# Minibinder design against L-fuculose-phosphate aldolase

The target was L-fuculose-phosphate aldolase from Methanocella.

Target sequence: MWREIAYWGKKLDDAGLVSSRFGNISVRTKNGLLIKRSGVMLGNIQGPEDLVEVGLHPSDDEDDSIESLASTETPSHCAIYLSTNARAIIHAHPRFGIIESLLQKDEVKPLDSEGLPFLGTIPIIDGETGSQLLYDNVSRLFSTGKYKGALNRGHGSFAIGGDLADCFNTTAMIEHSCFVKYHVDLAKK

Starting binder: SLEERVDEAFDRAVETGDPKDILRFMRLLNRYLAERNEDFDEESWDEYRKQAREYFQRLFDAIRRR

All structures and binding effects here were computed, not measured, and may be mistaken.

## The target's 56–60 loop and the helix at A79

In the R31E variant, the predicted interaction with the target was greatly weakened, and the starting design remained the reference. R31, on the binder's second helix, had lain against target H57 and P58, hydrogen-bonded to the P58 backbone and formed a salt bridge with D60. The variant could not be placed reliably, plausibly because glutamate set a negative charge beside D60.

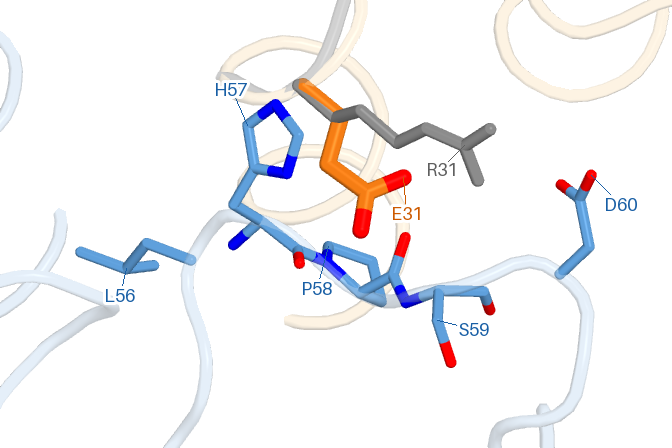
R31E overlaid on the reference pose near target H57, P58 and D60, with the old side chain gray, the new one orange and target residues blue. Each close-up shows one of several predicted models, with close polar atoms joined by dashes; only those that persist from model to model count as bonds in the text.

Against the reference, E35D with F56E was predicted to make a much poorer binder, with no dependable pose. E35 had only grazed target H57, whereas F56, on the third helix, had rested on target A79 and L82. Burying a charge on that nonpolar patch could be costly, although the changes were not separated.

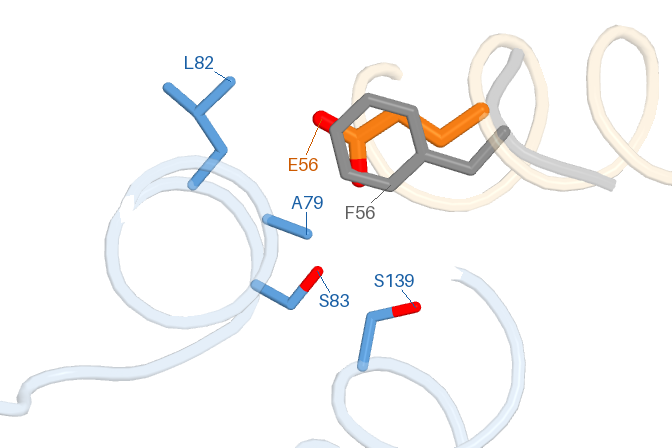
F56E overlaid on the reference pose near target A79 and L82.

Carrying A52V, the design was probably a far weaker binder than the reference. A52, on the third helix, had made only slight contact with target L82, and the variant's position was uncertain. Branched valine may have crowded the site or suited the helix less well.

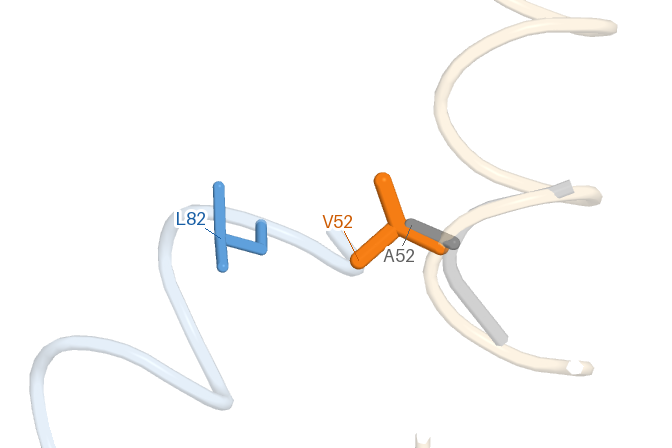
A52V overlaid on the reference pose beside target L82.

The next changes were R31V and E35H, and the modelled hold became much looser, with no reliable placement. Valine could supply neither R31's salt bridge to target D60 nor its side-chain hydrogen bonding. That fitted the R31E result, though histidine at 35, near target H57, may have contributed.

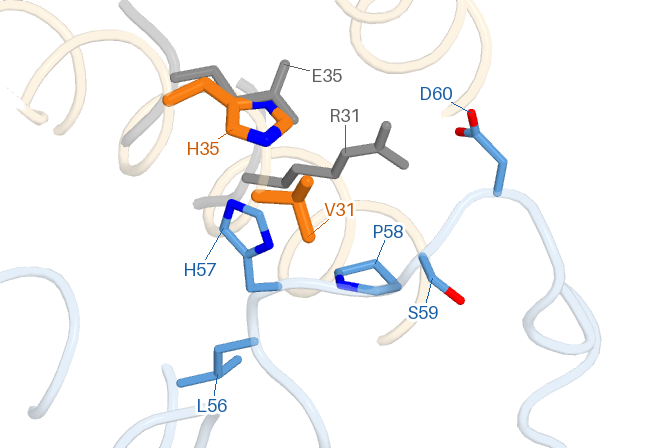
R31V and E35H overlaid on the reference pose along target L56 to D60.

Evaluated together, R27D and Q57W gave far weaker predicted binding and no trustworthy pose. R27, on the second helix, had touched target V54 and P58, hydrogen-bonded to the G55 backbone and paired with E62. Aspartate shortened it and reversed its charge in acidic surroundings. Tryptophan meanwhile added bulk where third-helix Q57 had brushed target R140, so either change could have been responsible.

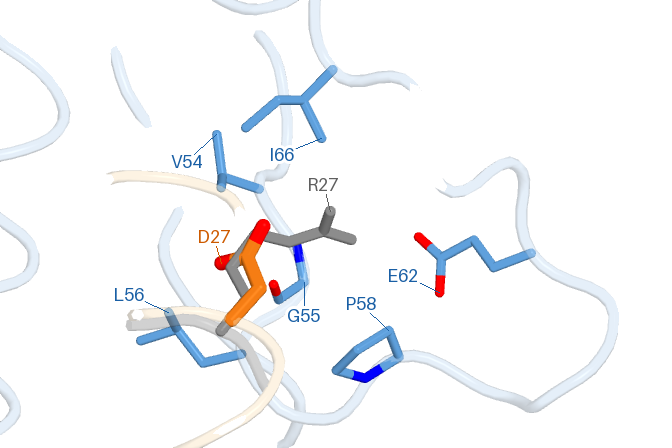
R27D overlaid on the reference pose near target V54, G55, P58 and E62.

With F56Q, predicted binding worsened. No convincing pose emerged, but even an uncharged polar side chain seemed a poor substitute for the ring that had covered target A79 and L82.

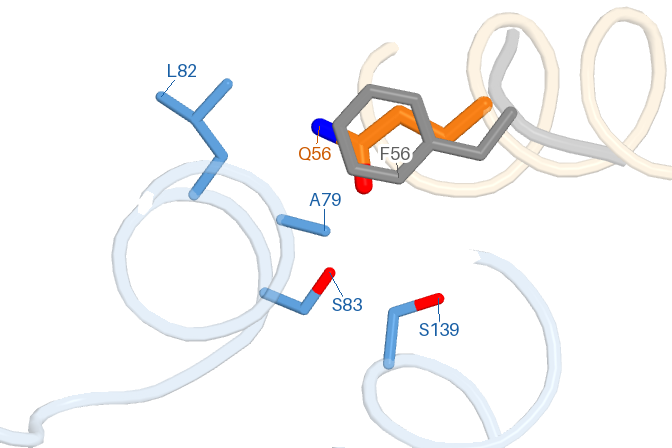
F56Q overlaid on the reference pose near target A79 and L82.

## The surface around target L56 and C78

In the N30K variant, the computed interaction was severely weakened and the pose became uncertain. N30, on the second helix, had sat against target L56 and L82 and hydrogen-bonded to the L56 backbone. A long, charged lysine may have been hard to accommodate beside those leucines.

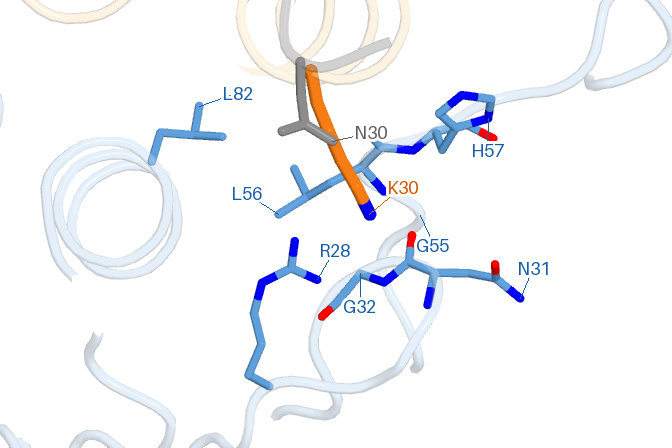
N30K overlaid on the reference pose near target R28, L56 and L82.

L23G was predicted to leave a much poorer binder than the reference, again without a settled position. L23, on the second helix, had fitted against target V54, T74 and C78. Glycine removed that hydrophobic side chain altogether and may also have loosened the helix.

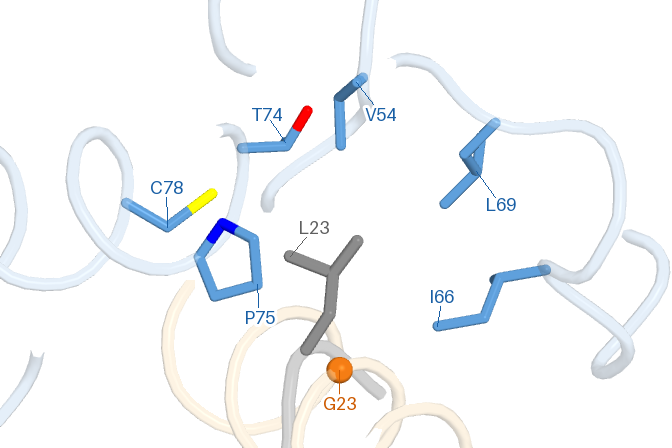
L23G overlaid on the reference pose near target V54, T74 and C78.

## The target's 139–143 stretch and the surface from G55 to S83

Carrying Q57F, the design was probably a stronger binder, and it became the reference. Where glutamine had scarcely reached target R140, phenylalanine lay against S139, R140 and S143, while its backbone hydrogen-bonded to R140. The broad ring likely buried more surface, which an arginine's long side chain can readily offer. Elsewhere, binder I22 and R27 gained contact with target Q132 and E67 respectively, and binder R49 left target S83 and T84.

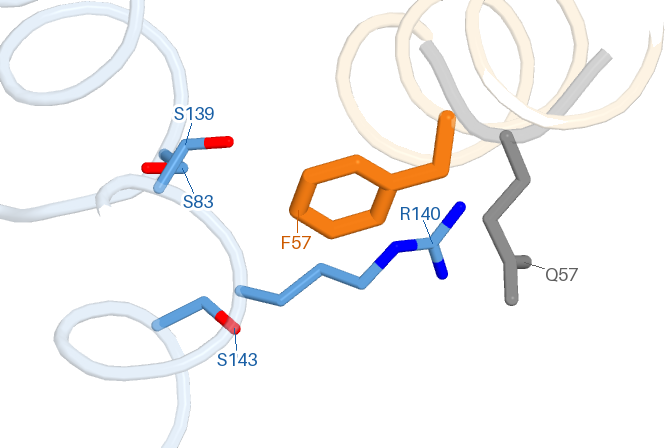
Q57F beside target S139, R140 and S143.

The change M26Q made the predicted hold far looser. M26, on the second helix, had nestled against target P75, C78, A79 and L82. Glutamine has similar reach but is more polar, which may have cost too much in this design; without a credible pose, the cause stayed uncertain.

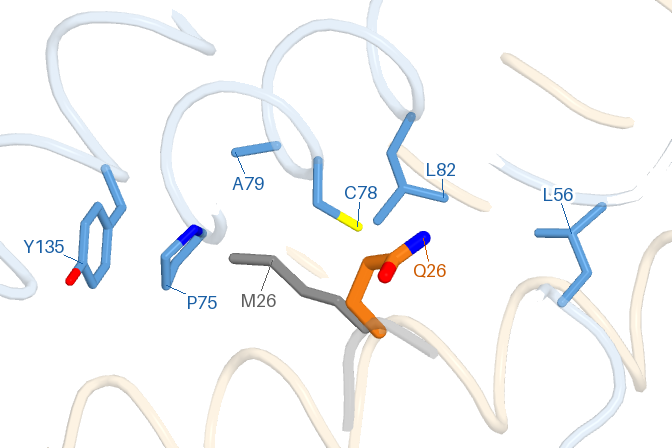
M26Q overlaid on the reference pose near target P75, C78, A79 and L82.

Evaluated next, R27Y bound more weakly than the reference in the prediction. Arginine had contacted target V54 and P58 and, in this reference, formed a salt bridge with E67; tyrosine touched only G55. Binder R24 gained a salt bridge to target D63, but binder R5 lost its own to D60. The result suggested that position 27 benefited from both reach and positive charge.

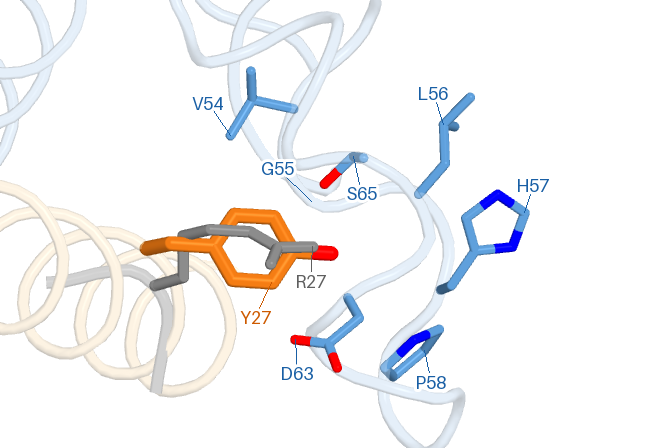
R27Y near target V54, G55 and P58.

With L28H and R53K, predicted binding held about level, and the reference was retained. L28, on the second helix, had skimmed target P58, and histidine made no lasting contact. On the third helix, lysine kept R53's contact with target S83 but lost the hydrogen bond to its backbone. Neither lost interaction appeared essential.

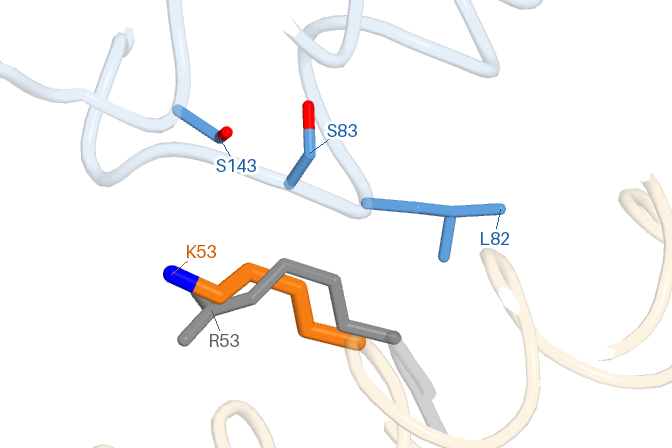
R53K near target L82, S83 and S143.

In the F57N variant, the modelled interaction was greatly weakened and no firm pose remained. Small, polar asparagine presumably could not cover target S139, R140 and S143 as the ring had, echoing glutamine's poor contact there.

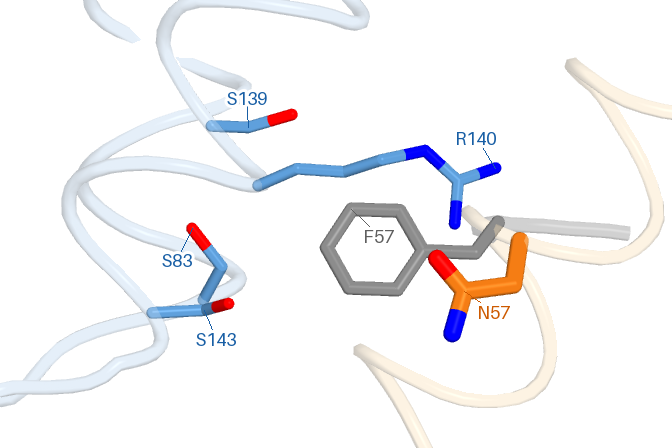
F57N overlaid on the reference pose near target S139, R140 and S143.

## The target's 75–82 helix and H57

Against the reference, F56L was predicted to make a far better binder, and it was carried forward. The new leucine kept the contact with target A79 but gave up the one with L82. Binder R24 gained a salt bridge to target E67, and binder R64 a hydrogen bond to target N137. The local contacts did not explain so large a gain. Unlike glutamine or glutamate, leucine stayed nonpolar, and its smaller size may have let the helices seat better.

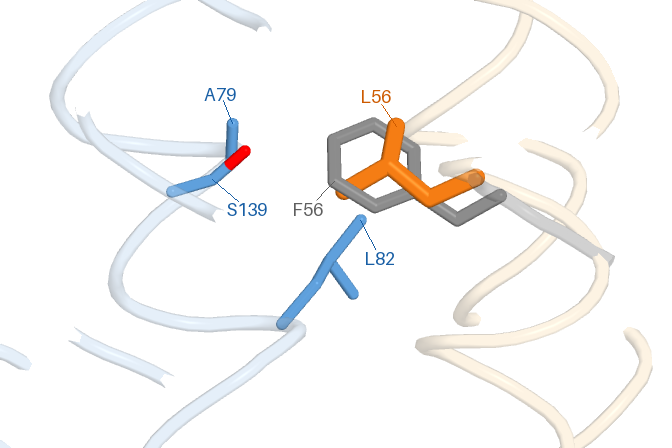
F56L near target A79 and L82.

Carrying N30G and A34Y, both on the second helix, the design was probably a stronger binder and became the reference. Glycine lost N30's hydrogen bond to target L56 and only grazed the surface, while tyrosine lay against target H57, which alanine had hardly reached. Binder Y48 also gained a hydrogen bond to H57 and contact with target L82. Binder R5 switched its salt bridge from target D60 to E62, and binder R24 lost its bridge to E67. Shrinking position 30 may have made room for the tyrosines, but neither change was tested alone.

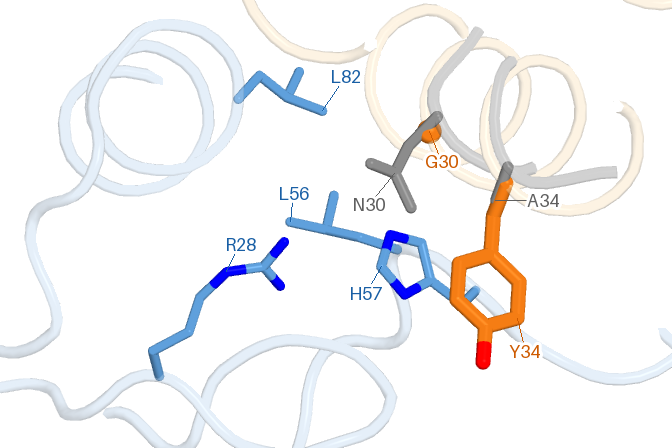
N30G and A34Y near target L56, H57 and L82.

The changes M26Q and I63L left the predicted hold neither clearly tighter nor looser, and were not kept. Q26 retained contact with target P75, C78 and L82, lost A79 and hydrogen-bonded to the P75 backbone. On the third helix, L63 met target Q132 as isoleucine had. The contrast with M26Q alone suggested that glutamine's cost depended on context, through either I63L or the changes adopted in between.

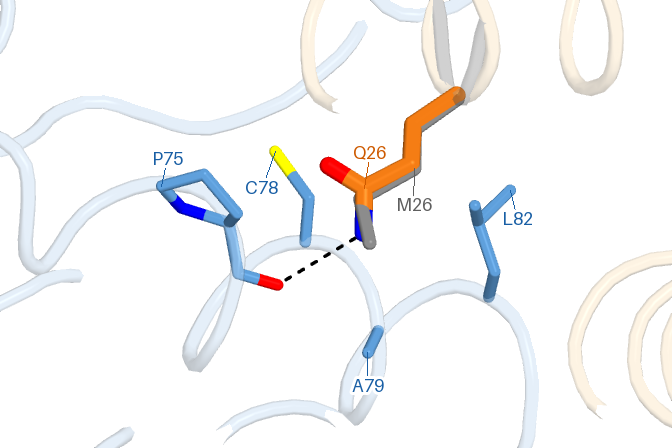
M26Q near target P75, C78, A79 and L82.

## What the predictions favored

The best design carried N30G, A34Y, F56L and Q57F. It was predicted to bind far better than the start, with a confidently modelled interface.

Final binder: SLEERVDEAFDRAVETGDPKDILRFMRLLGRYLYERNEDFDEESWDEYRKQAREYLFRLFDAIRRR

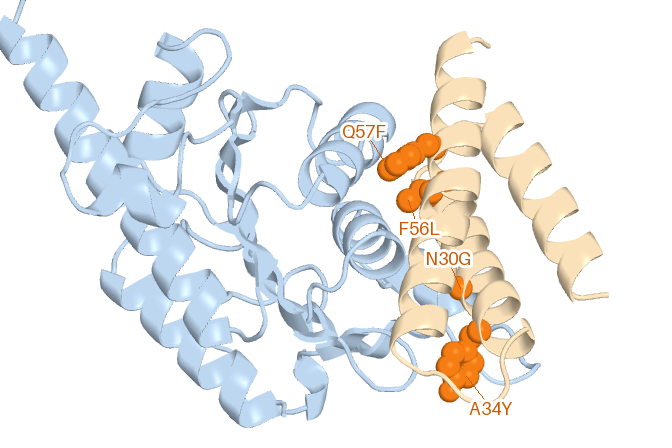
The final complex, with the target pale blue, the binder pale orange and side chains that differ from the start as orange spheres.

The predictions favored a largely nonpolar core on the binder: leucine at 23 against target T74 and C78, leucine at 56 against target A79, and phenylalanine at 57 over target S139 and R140. Methionine was the safer choice at 26, where glutamine was tolerated in only one setting. Beside this core, they favored arginines at binder 27 and 31, reaching the target's backbone and its acidic D60, E62 and E67. Around target H57, they favored binder G30 and Y34 as a pair, alongside Y48.

They disfavored replacing either arginine, removing the side chain at 23, and placing lysine at 30, valine at 52 or polar residues at 56 and 57. Binder positions 28, 53 and 63 appeared more forgiving, though each was changed only as part of a pair.